Side-chain swaps in a minibinder against a DPANN proteasome beta subunit

The target is a proteasome beta subunit from the DPANN group of archaea. The site is a mostly helical surface where leucine, methionine and tyrosine lie among acidic and other polar side chains.

Target sequence: MEKNYKKGTTTVGVVCKDGVILAADKRASMGYLIANKEIEKIFKITDNIALTIAGVAADGQKLAEILRAEMELYEMNTDTKPNLTVASNLMSNIIFGRAKSFLPYIVQLILGGKDEGNSFGLFTQDPSGSNIKETKFHATGSGSPMAFGVLENNYKENISVDDGIKLVVCALASALKRDMATGEGVDVIIIDNKGFRRIGKDKIGELLKVKSINT

Starting 72-residue minibinder: DDLKEIYKEALARFAARKLQEIFGPDFDLEKVVSKYQEKYGKPLEIELEVDGEPIKVRIYIKNGKVVIEEVN

Nothing here is measured: the structures and the effects on binding all come from computational prediction.

In the starting design, Phe23 in the binder's first helix rests against target Glu70, Leu73, Tyr74 and Leu90, and the following loop meets target Asn77. The second helix runs along target Glu72, Met76, Asn77 and Asp79, pairing lysines with the acidic side chains. Leu44, in the binder's first strand, touches target Leu73. Each mutant is made from the best design so far and compared with it, and only improvements are carried forward.

Y36F in the binder is expected to leave affinity for the target about the same. In the second helix, Tyr36 lies against target Met76, and phenylalanine keeps that contact. This suggests that the hydroxyl is dispensable, as often holds where an aromatic ring meets methionine. The starting design is retained.

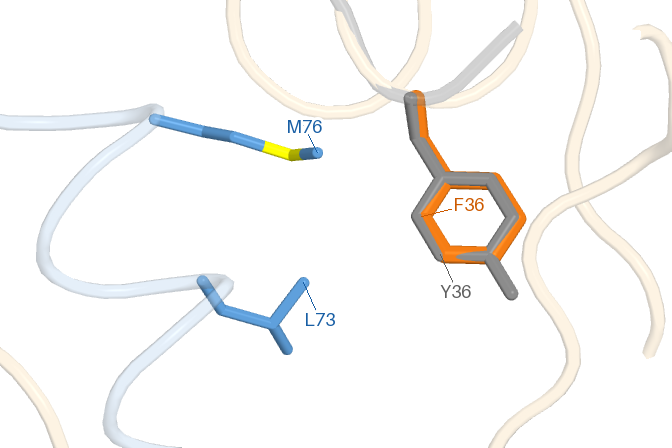
Y36F beside target Leu73 and Met76, with the old side chain in gray, the new one in orange and target residues in blue. Here and below, any dashes link polar atoms that lie close in one sampled model; the text counts only contacts that most of the models share.

The binder is changed by F27Q, and the predicted result is a large impairment of binding. Loop residue Phe27 leans on target Asn77, whereas the mutant cannot be placed reliably on the target. Glutamine could hydrogen-bond to asparagine in principle, but it probably cannot replace the ring's broad packing surface.

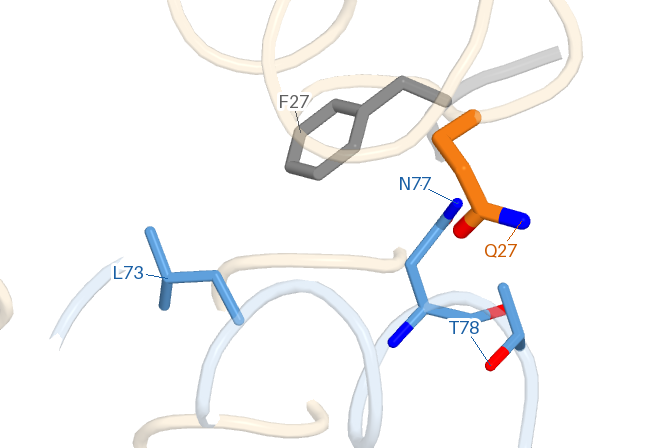
F27Q overlaid on the earlier pose, with target Leu73, Asn77 and Thr78.

The sequence containing K35I is predicted to bind far more loosely. Lys35, in the second helix, lies along target Met76, hydrogen-bonds to its backbone and forms a salt bridge with target Asp79. Isoleucine offers only nonpolar surface, and the lost polar bonds may explain why no dependable complex emerges.

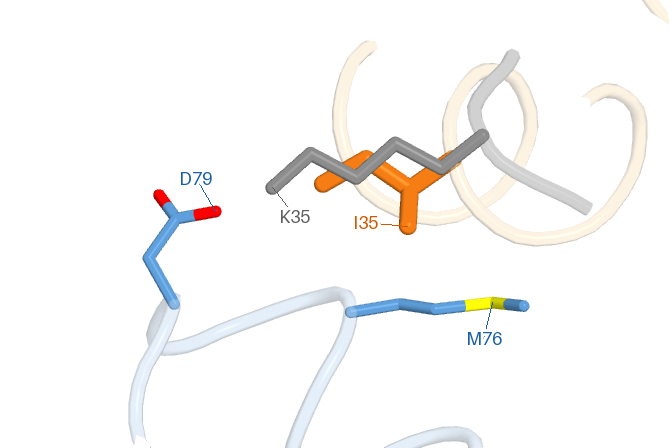
K35I overlaid on the earlier pose, with target Met76 and Asp79.

In predicted binding, the F23N mutant falls far below the best design so far. Binder Phe23 covers the largely hydrophobic patch around target Leu73, Tyr74 and Leu90. Asparagine is presumably too small and polar to do so, and the binder's position becomes uncertain.

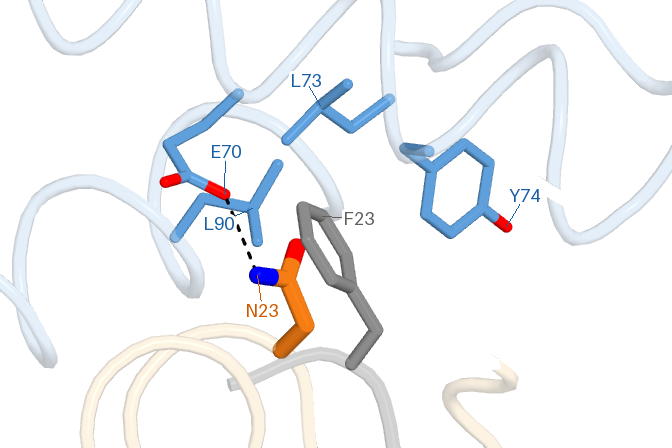
F23N with target Glu70, Leu73, Tyr74 and Leu90.

V50R is expected to improve binding. Neither valine nor arginine at this first-strand position makes a lasting contact with the target, although binder Val32 now reaches target Leu73. The effect may be an indirect adjustment of fit, since the arginine's own contacts do not explain it. V50R is carried forward.

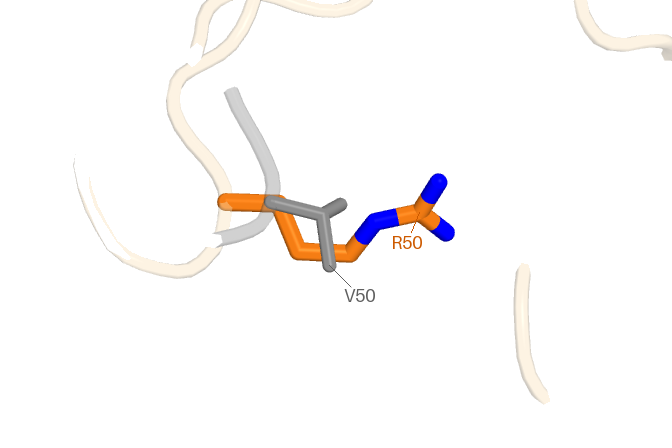
V50R, with no target residue near enough to be drawn.

K35E in the binder is expected to lower affinity sharply. The swap removes the amino group that bonds to target Asp79 and the Met76 backbone, and the mutant has no well-defined binding mode. A carboxylate here would probably also repel the aspartate.

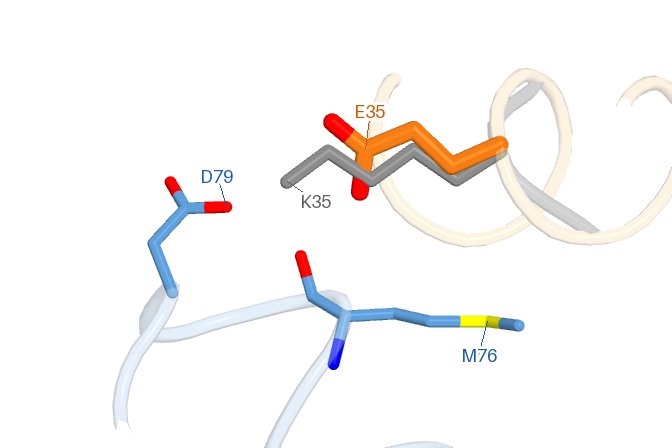
K35E superimposed on the earlier pose, with target Met76 and Asp79.

The binder is changed by Y40I, and what follows in the prediction is severely impaired binding. Tyr40, in the second helix, both presses against target Glu72 and hydrogen-bonds to it. The mutant does not settle convincingly on the site, plausibly because isoleucine is shorter and has no side-chain donor for the carboxylate.

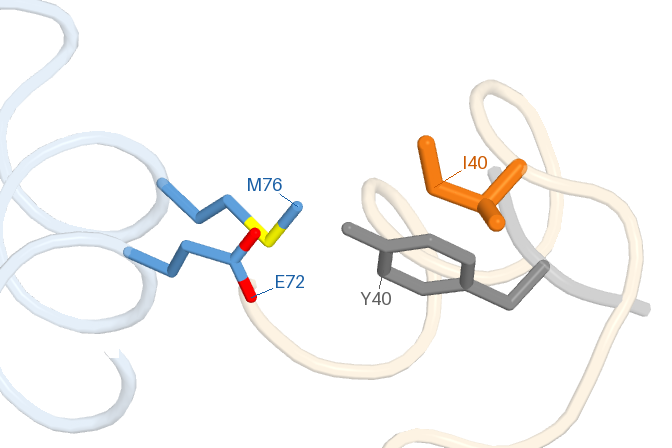
Y40I with target Glu72 and Met76.

The sequence containing Y36L is modelled as binding much more loosely. The contact of binder Tyr36 with target Met76 gives way to an uncertain arrangement of the chains. Since phenylalanine is tolerated here, hydrophobicity alone seems insufficient, and the size or flat face of a ring probably matters.

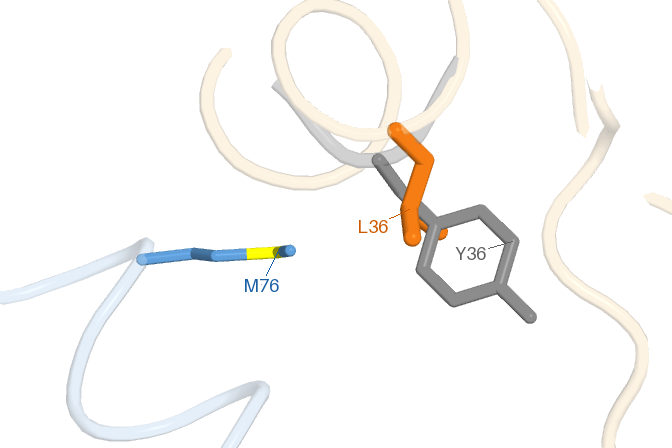
Y36L superimposed on the earlier pose, with target Met76.

The K35V mutant's computed binding greatly underperforms that of the best design so far. Like isoleucine, valine cannot reproduce the lysine's bonds to target Asp79 and the Met76 backbone, and the complex is again poorly defined. Its branched side chain may also suit the helix less well.

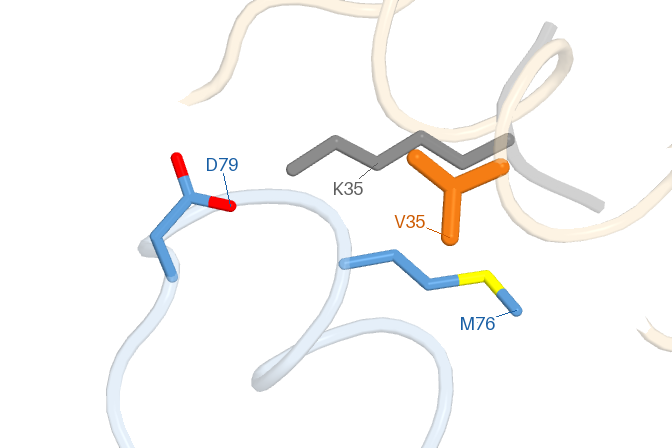
K35V placed on the earlier pose, with target Met76 and Asp79.

Y36R is expected to weaken binding greatly. A flexible, charged side chain replaces the ring against target Met76, leaving no trustworthy placement. Arginine is long enough to reach, so the result supports a preference for an aromatic ring over mere bulk.

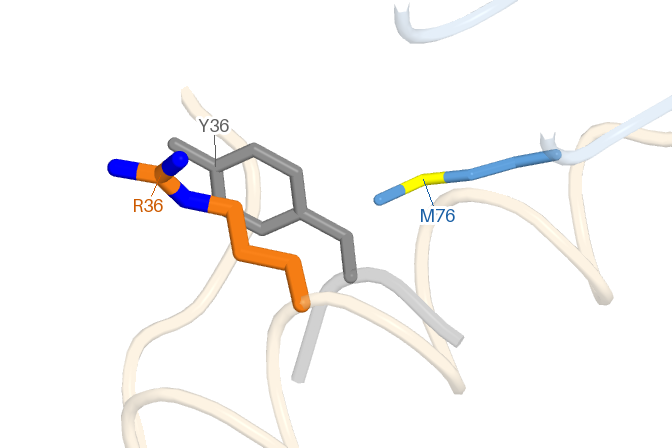
Y36R placed on the earlier pose, with target Met76.

F27N in the binder is expected to lower affinity by a wide margin. The ring that leans on target Asn77 is removed, and the mutant's contacts cannot be assigned with confidence. As with glutamine, an amide seems a poor substitute for phenylalanine, which may also help to shape the loop.

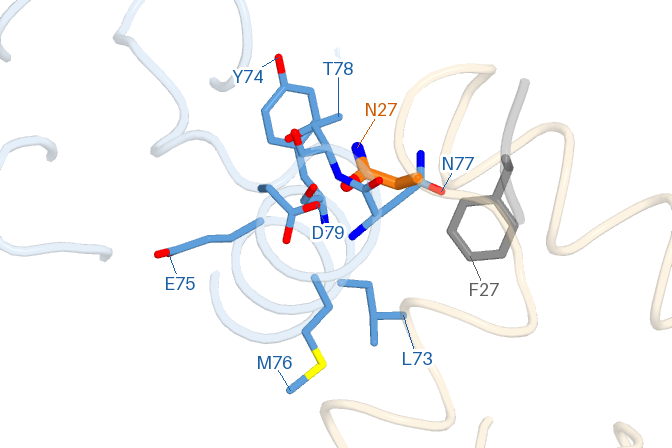
F27N overlaid on the earlier pose, with target residues Leu73 through Asp79.

The binder is changed by Y40D, with a major loss of predicted binding. Aspartate lacks the ring and hydroxyl that engage target Glu72, and no reliable docking results. Bringing like charges together may add to the penalty.

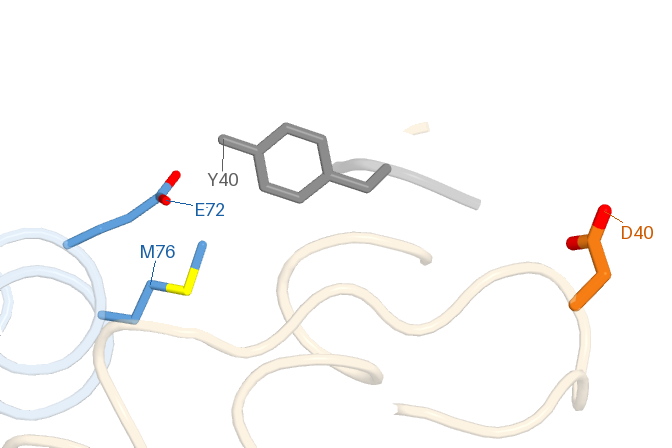
Y40D overlaid on the earlier pose, with target Glu72 and Met76.

The sequence containing I46W is predicted to bind more tightly. Ile46, in the first strand, has no consistent contact with the target, whereas tryptophan lies against target Ala69, Glu70 and Leu73. The large indole probably bridges the gap from strand to target helix, extending the packing around Leu73. I46W is carried forward alongside V50R.

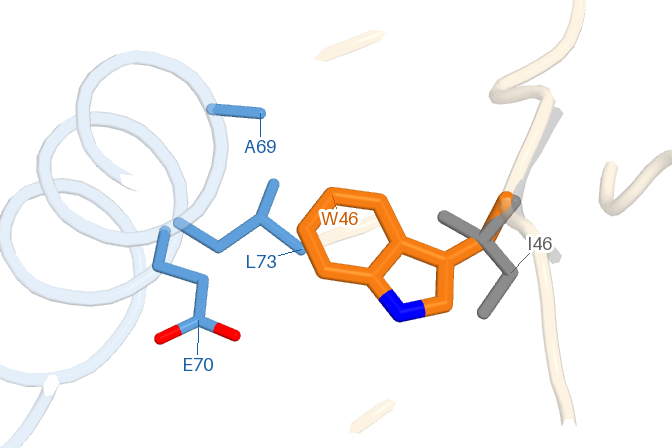
I46W with target Ala69, Glu70 and Leu73.

In modelled binding, the Y40L mutant trails far behind the best design so far. Leucine cannot supply the tyrosine's hydrogen bond to target Glu72, and the binder's placement is doubtful even with Trp46 present. Leucine generally suits helices, so lost interactions are a likelier cause than a disturbed backbone.

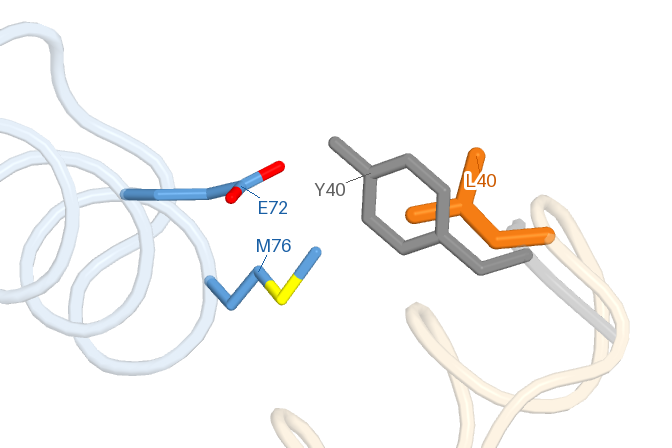
Y40L superimposed on the earlier pose, with target Glu72 and Met76.

E47L is expected to weaken binding. Glu47, in the first strand, only grazes target Lys62, and leucine makes no persistent contact. A loose attraction between opposite charges may be lost, but so slight a contact is not a firm explanation.

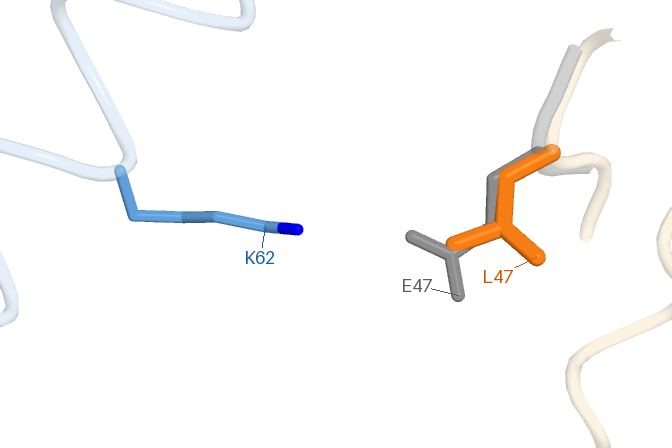
E47L with target Lys62.

D28S in the binder is expected to lower affinity for the target. Both aspartate and serine at this loop position form a backbone hydrogen bond to target Asn77, so the contacts do not account for the decline. Aspartate may help to hold the loop in shape.

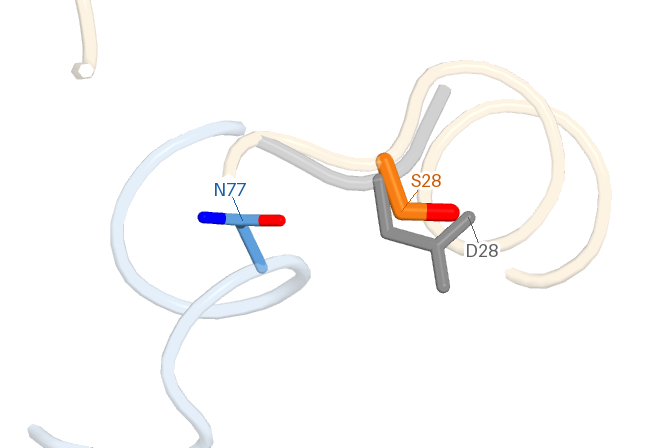
D28S with target Asn77.

The binder is changed by Y40K, and the computed consequence is far weaker binding. Lysine might seem a natural partner for target Glu72, yet the tyrosine's packing and hydrogen bond give way to an unresolved complex. With isoleucine, leucine and aspartate also disfavored, the position appears to need tyrosine's ring, its hydroxyl or both; these swaps do not separate the two.

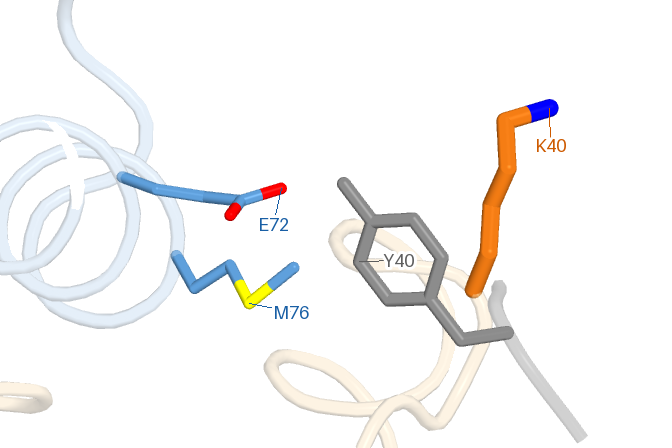
Y40K placed on the earlier pose, with target Glu72 and Met76.

The best design overall carries V50R and I46W. It is predicted to bind far better than the starting design, with a confidently modelled interface.

Final sequence: DDLKEIYKEALARFAARKLQEIFGPDFDLEKVVSKYQEKYGKPLEWELERDGEPIKVRIYIKNGKVVIEEVN

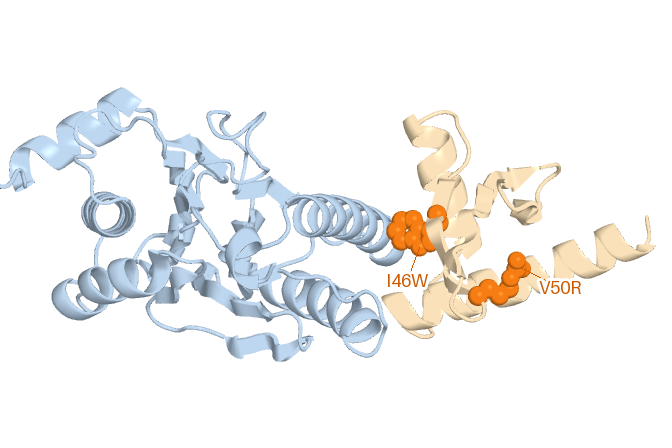
The whole final complex, with the target in pale blue, the binder in pale orange and the V50R and I46W side chains as orange spheres.

The predictions favor a binder that lays aromatic side chains along the target helix. Binder Phe23 covers target Glu70, Leu73 and Tyr74, binder Phe27 meets target Asn77, and either tyrosine or phenylalanine at binder position 36 suits target Met76. Tryptophan at binder position 46 extends the interface to target Ala69, while binder Val32 and Leu44 add aliphatic packing at target Leu73.

For the target's acidic residues, the predictions favor binder Lys35 opposite Asp79 and binder Tyr40 opposite Glu72. Binder Lys31 and Lys39 form further salt bridges to Asp79 and Glu72, respectively, although, like Val32 and Leu44, they are untested by swaps. Binder Arg50, Glu47 and Asp28 are each preferred to the alternative tried, for reasons the contacts leave unclear. The changes predicted to cost most are amides in place of the phenylalanines at binder positions 23 and 27, nonaromatic residues at 36 and 40, and branched nonpolar or acidic residues at 35.